Shaping a helical minibinder against a DUF4296 protein

A tryptophan, the only one in its chain, sits near one end of the surface we are going to look at, among other hydrophobic side chains and a good many acidic ones. It belongs to our target, a DUF4296 domain-containing protein from Ignavibacteriota.

Here is the target sequence: MKPARKISLVFILLFIFNFCSDKYEVEKNRLAHTYVDLLVVEDLYKDTDSLLNKRAKVFEKYSLTEELYDSAYKRMTFNIEEWDNFFELANTYLDSLKAIEKESEQKKR

And here is the starting design, a minibinder of 84 residues: MSLSEAIERASRVARRRQRVFRRLRERGFRRLARAIPREDAREEVERRIDEVEAADDESYSEALGELVELLAEVAEEAAEEARR

Predicted complex (target, then binder):
């Protein structure tokens, strides 16, 4: 196999992911929000049987199953631009959550 | 743990994970660069990888885009040379 074949494979993979981008972009924002909510829930409930139920409610909130989430997350990690954009979306959501929580604390004063 | 603390910790985890992914990707690009036979093209690609590695969070996407464009140019030049 020539080295140029590896480059062609990368372009083919990028084309396939670009074709799915319209659906994937919508799912990517949902995926990033699910990821963040799971991080928060896992810290809040890590030592309890409640954790499994709280995780299930996160998946329900975003109309996902754990299997679909894991598959979509894994697929996303194979695309350079998609995973970086995914974390940009996750960090934007986290920033909004910080702002909401800060406002709530100020309102309680 | 409070909700505020959990959110702050999640933010640190997400940023750390992003940095790990960026480092792994940069390592992959360096491995790709070592396969470029022309020394001048290889050195230019490695300089752009250095720029991506040094980029802050706000400039990372632009730096990465420029690297990808350079790699595409290198690949096109290699394909044209092979046809001769």
């Amino acid at each position: 196999m020539k080295p140029a074949r590896k480059i062609s494979l990368v372009f083919i993979l990028l084309f396939i992911f670009n074709f799915c981008s319209d659906k994937y972009e919508v799912e990517k924002n949902r995926l990033a929000h699910t990821y963040v909510d799971l991080l928060v829930v896992e810290d809040l409930y890590k030592d309890t049987d409640s954790l499994l139920n709280k995780r299930a409610k996160v998946f329900e909130k975003y109309s996902l199953t754990e299997e679909l989430y894991d598959s979509a997350y894994k697929r996303m990690t194979f695309n350079i631009e998609e995973w970086d954009n995914f974390f940009e979306l996750a960090n934007t959501y986290l920033d909004s959550l910080k702002a909401i929580e800060k406002e709530s604390e100020q309102k309680k004063r | 743990m409070s909700l505020s603390e959990a959110i702050e910790r999640a933010s640190r985890v997400a940023r750390r994970r992003q940095r790990v992914f960026r480092r792994l990707r940069e390592r992959g690009f360096r491995r790709l660069a070592r396969a470029i036979p022309r020394e001048d093209a290889r050195e230019e690609v490695e300089r752009r990888i250095d720029e991506v590695e040094a980029a802050d969070d706000e400039s990372y996407s632009e730096a990465l885009g420029e690297l990808v464009e350079l790699l595409a140019e290198v690949a096109e030049e290699a394909a044209e040379e092979a046809r001769r």

All the structures and outcomes that follow are computed, and none has been confirmed by experiment.

The binder lays its first helix along the target's helices, running from target residues L44 and E101, past L39 and F87, to I80 and that tryptophan, W83. Its third helix meets the target at I80 and D84. Each trial mutates the best binder so far, which we call the reference, and only mutations that improve on it are carried forward.

We begin with R25L, in the first helix, where the arginine rests against the target's I80 and W83. We can flag R25L as probably far tighter than the reference, going by the prediction, and it is carried forward. The leucine keeps the contact with I80, while the binder's F21 now reaches target D84 and its V68 reaches target I80. A compact hydrocarbon probably suits the neighbourhood of an isoleucine better than a long, charged chain that is costly to take out of water.

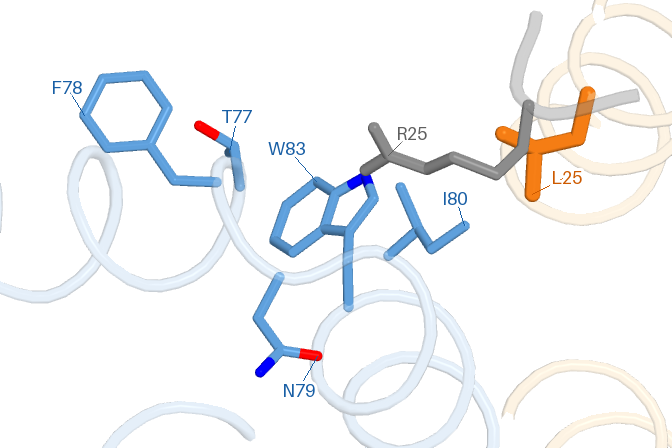
R25L is shown with the old side chain in gray, the new one in orange, and target residues including I80 and W83 in blue. In every panel, a dashed line is a polar contact in that particular model; the discussion ignores those that don't recur across predictions.

Trial 2 is L64I, in the third helix, where the leucine also touches target I80. Following L64I, predicted binding is essentially unaltered, so the reference stays. The isoleucine touches the same residue, suggesting that either branching pattern fits.

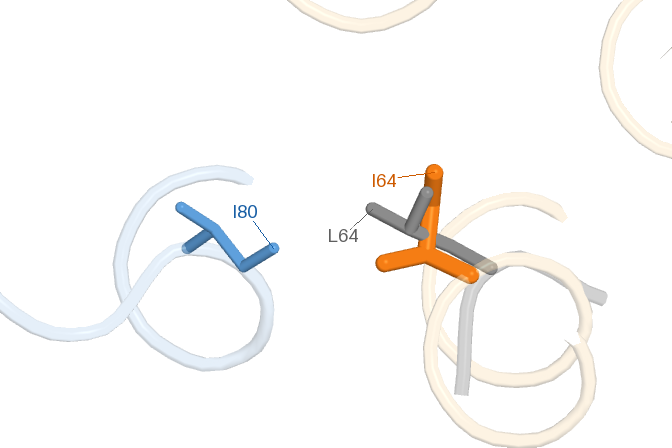
L64I is shown beside target I80, with the old binder laid onto the new pose.

Trial 3 is Q18M, midway along the first helix. The glutamine hydrogen bonds to the target's D84, E88 and N91 and lies against its F87. The substitution is about neutral for predicted affinity and is not kept. Methionine gives up the hydrogen bonds but stays on F87, and the binder's F21, L64 and V68 gain contacts with target F87, D84 and E81, respectively. The added packing may offset the lost polar interactions.

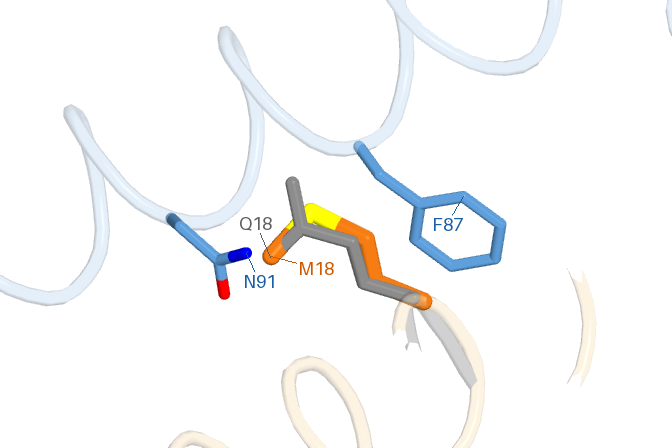
Q18M is shown with target F87 and N91, with the old binder overlaid on the new pose.

Trial 4 is A10I+R22N, both in the first helix. The alanine sits against target L39, and the arginine forms salt bridges with target D84 and E88. If this pair is introduced, the computed verdict for binding is severe impairment, and we keep the reference. The binder can no longer be placed reliably, so we have no new contacts to read. Crowding at position 10 or lost charge pairing at 22 could be responsible, and we cannot separate them.

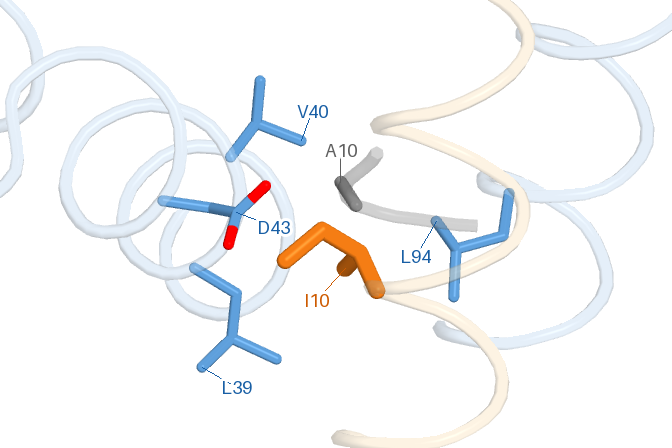
A10I is shown among target L39, V40, D43 and L94.

Trial 5 is F21A+L25G. The phenylalanine lies across the target's I80, W83 and D84, and the leucine, one turn along, touches I80. The prediction flags this pair as probably looser than the reference, so it is dropped. Alanine retains only W83, glycine hardly reaches I80, and the binder's S61 and V68 lose their contacts with target D84 and I80. Less hydrophobic coverage is a likely cause, and glycine may also weaken the helix, but neither mutation is tested alone.

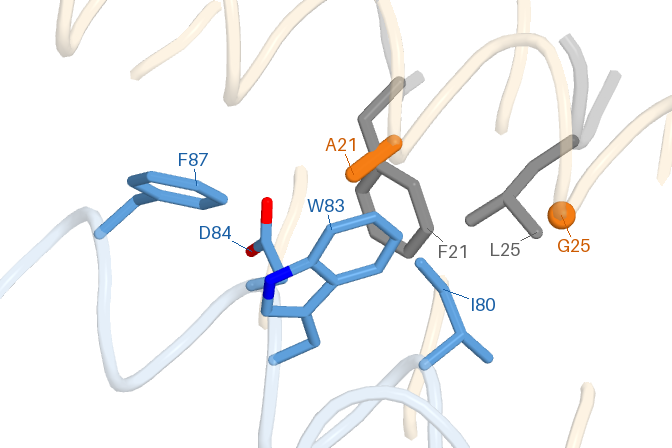
F21A+L25G is shown with target I80, W83, D84 and F87.

Trial 6 is R15K, at a first-helix arginine that touches target N91 and pairs with target D95. Following R15K, modelled binding is about the same, and arginine stays. Lysine preserves both interactions, though it lies near the target's positive K98. Either basic side chain seems able to serve here.

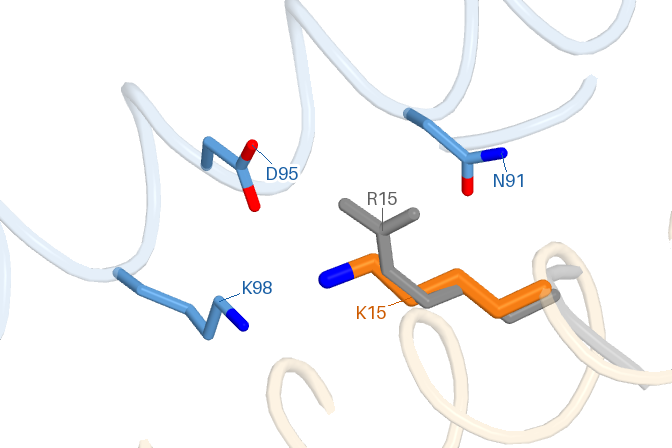
R15K is shown with target N91, D95 and K98.

Trial 7 is Q18N, returning to the glutamine that bonds to target D84, E88 and N91 and leans on F87. The substitution reduces predicted affinity and is set aside. Asparagine still touches F87 but loses the hydrogen bonds, and the binder's R22 loses its bridge to target E88. Since methionine gives up those hydrogen bonds at no evident cost, reach may be the issue: asparagine seems too short either to bond or to compensate by packing.

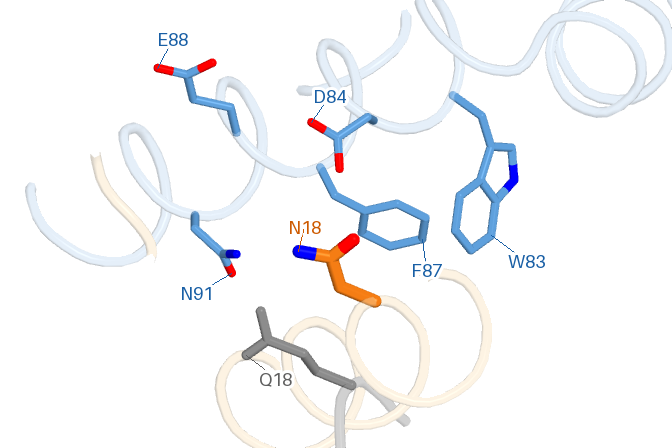
Q18N is shown with target W83, D84, F87, E88 and N91.

Trial 8 is V13I, where the first-helix valine contacts target L39. If V13I is introduced, we expect no real change in binding, and the reference stands. Isoleucine meets the same leucine, and its extra carbon apparently finds nothing more to do.

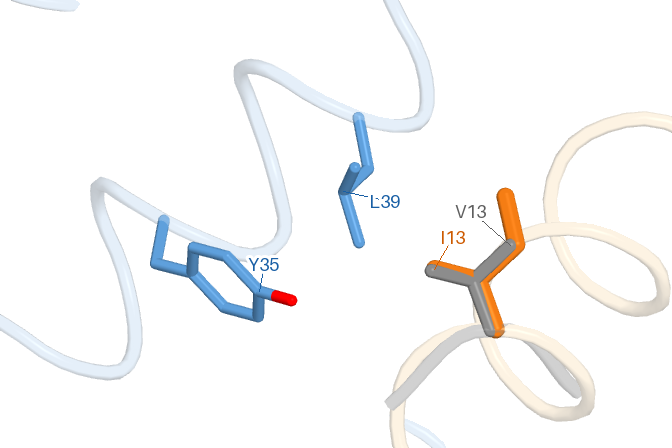
V13I is shown with target Y35 and L39, with the old binder superimposed on the new pose.

Trial 9 is A14N. This first-helix alanine only grazes the target's Y35, F87, N91 and L94. The model flags A14N as probably tighter, and it joins the reference. Asparagine rests against Y35 and hydrogen bonds to Y35, N91 and the backbone of F87. Elsewhere, binder F21 gains target F87, while binder V13 leaves target L39. The amide probably fills spare room and finds polar partners that a methyl group cannot use.

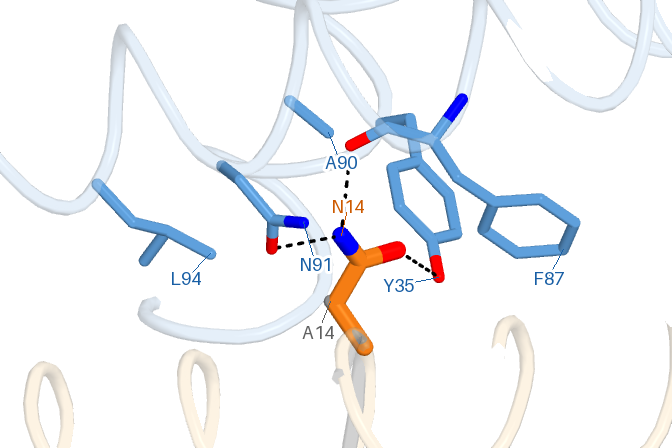
A14N is shown with target Y35, F87, N91 and L94, with the old binder laid onto the new pose.

Trial 10 is S4R, near the start of the first helix, where serine just brushes target E101 and E105. Following S4R, computed binding is much as before, so serine remains. Arginine lies along E101 and forms a salt bridge with E105, while binder E8 stops packing against target K98. A new charge pair at the rim, competing with water, may be worth little.

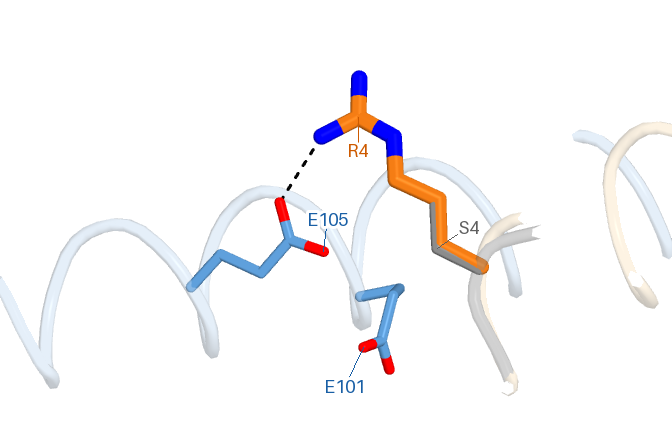
S4R is shown with target E101 and E105.

Trial 11 is L64Y, at the third-helix leucine that touches target I80. The substitution sharply reduces predicted affinity and is discarded. Tyrosine reaches both I80 and E81 of the target, but binder F29 loses I80, and binder S61 loses its hydrogen bond to target D84. The large ring plausibly pushes its neighbours out of position.

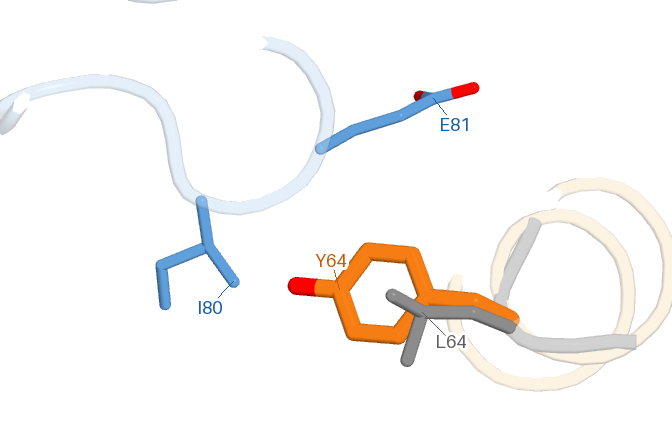
L64Y is shown with target I80 and E81, with the old binder overlaid on the new pose.

Trial 12 is Q18M+V52L. The glutamine still bonds to target D84, E88 and N91 and touches F87, while the valine, in the second helix, has no lasting contact with the target. If both are introduced, the predicted verdict for binding is improvement, and both enter the reference. Methionine lies against target F87 and E88, and binder L52 stays off the interface. Binder L64 shifts from target I80 to E81 and D84, and binder D57 no longer sits near the like charge of target E88.

Recall that Q18M alone is neutral in trial 3, before the binder has N14. That asparagine, which also bonds to target N91, may make glutamine more dispensable, or V52L may adjust the binder's own packing. The contacts do not settle which mutation matters.

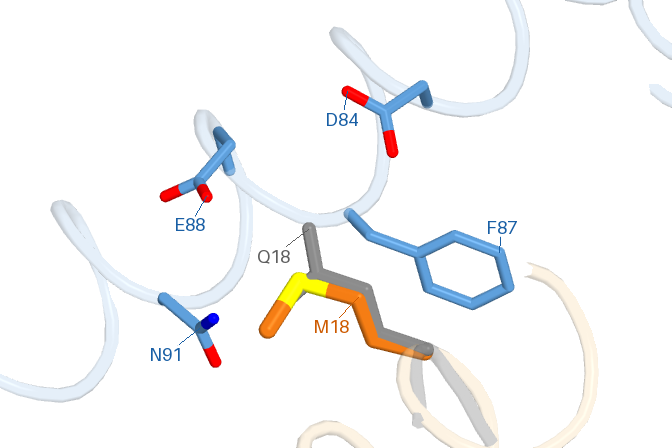
Q18M is shown with target D84, F87, E88 and N91.

Trial 13 is E8M, at a first-helix glutamate that lies against target K98 and forms a salt bridge with it. The prediction flags E8M as probably indistinguishable from the reference, which we retain. Methionine keeps the contact without the charge, suggesting that the bridge adds little.

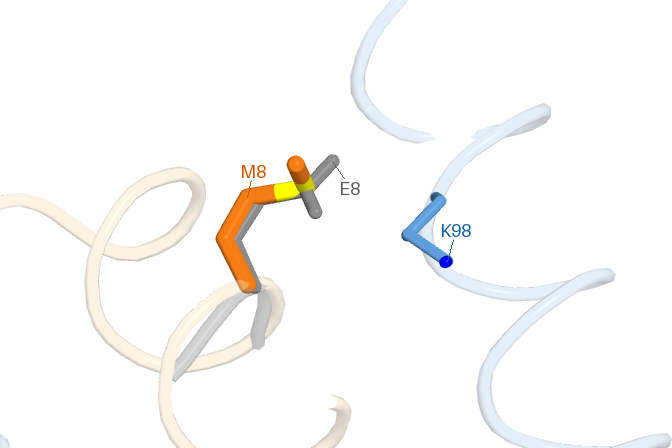
E8M is shown beside target K98, with the old binder superimposed on the new pose.

Trial 14 is E8Y, replacing that same partner of target K98. Following E8Y, predicted binding is effectively unaltered, and glutamate stays. Tyrosine also rests on the lysine, so this position appears to accept quite different chemistries.

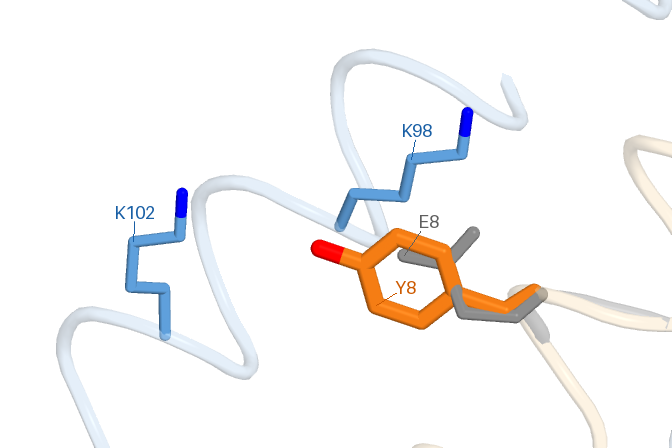
E8Y is shown with target K98 and K102.

Trial 15 is A10W, at the alanine facing target L39. The substitution greatly reduces modelled affinity and is not adopted. Tryptophan touches the target's L39, V40, D43 and L94, and hydrogen bonds to D43 and the L39 backbone. Yet binder S11 loses its packing against target L94, as does binder N14 against target Y35. The bulky ring probably wedges apart closely fitted helices, which would also fit the result for A10I+R22N. A side chain can gain contacts at the expense of the interface around it.

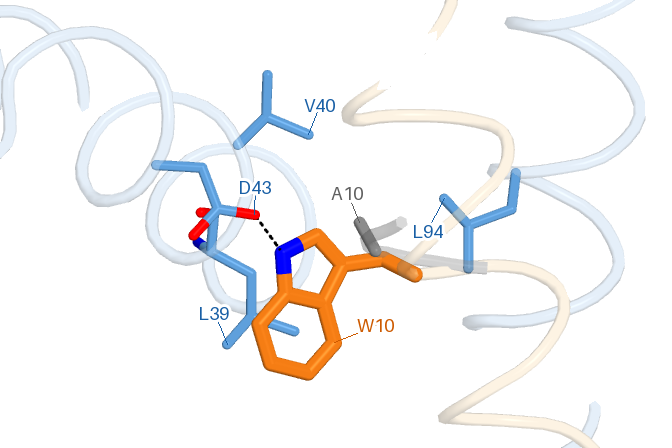
A10W is shown among target L39, V40, D43 and L94.

Trial 16 is L64Q, where the leucine now lies against target E81 and D84. If L64Q is introduced, the expected verdict for binding is strong impairment, so leucine stays. Glutamine hydrogen bonds to the backbone of target I80, but binder F21 trades target I80 and D84 for T77, and binder R15 loses its bridge to target D95. Together with isoleucine and tyrosine, this suggests that position 64 needs both moderate size and a nonpolar side chain.

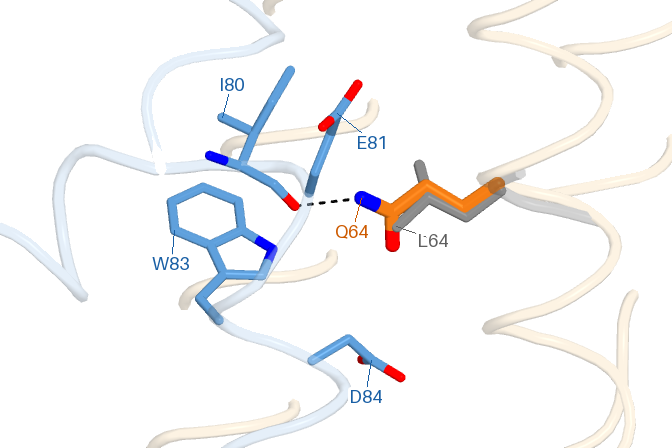
L64Q is shown with target I80, E81, W83 and D84, with the old binder laid onto the new pose.

Trial 17 is S2V+R17L. The serine, in the opening loop, skims target L44, and the first-helix arginine hydrogen bonds to target Y35 and lies against F87. The model flags the pair as probably looser than the reference, and it is left behind. Valine still only skims L44. Leucine keeps F87 but cannot bond to Y35, and binder M18 loses target E88. The missing hydrogen bond is a plausible cause, although the two mutations are not separated.

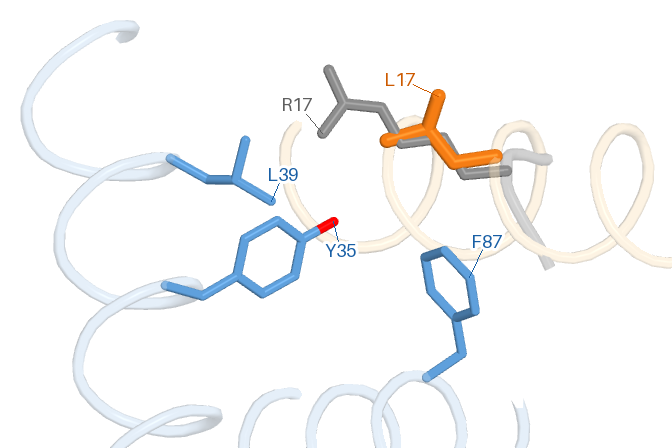
R17L is shown with target Y35, L39 and F87.

The best design overall therefore carries A14N+Q18M+R25L+V52L. It is predicted to bind far better than the start, and its interface is modelled with confidence.

Here is its sequence: MSLSEAIERASRVNRRRMRVFRRLLERGFRRLARAIPREDAREEVERRIDELEAADDESYSEALGELVELLAEVAEEAAEEARR

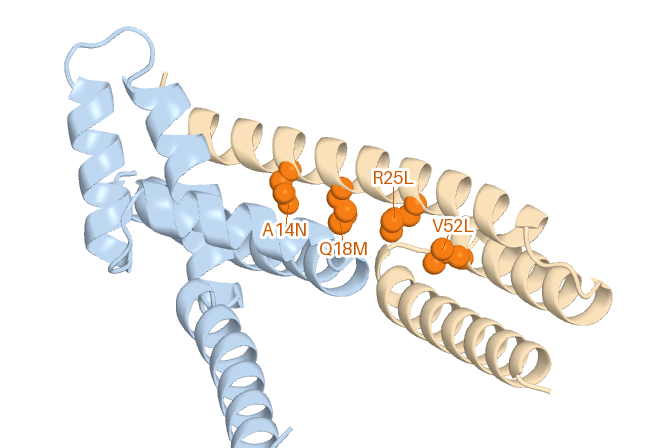
The final complex is shown with the target in pale blue, the binder in pale orange, and the side chains that differ from the start as orange spheres.

So what does this target want? Around its I80 and W83, the predictions favor hydrophobic cover, supplied by the binder's F21, L25, F29 and V68, with a medium aliphatic side chain alongside at 64. Around its Y35, F87 and N91, they favor a small hydrogen-bonding amide at binder position 14, a side chain with the reach of methionine or glutamine at 18, and possibly arginine at 17. Basic residues at binder positions 15 and 22 complement the target's D95, D84 and E88, though 22 is never tested alone, while salt bridges from positions 4 and 8 make little computed difference.

The predictions also favor leaving binder position 10 small where it faces target L39. They advise against bulk there, against tyrosine or glutamine at 64, against shortening 18, and against stripping the side chains from 21 and 25 together.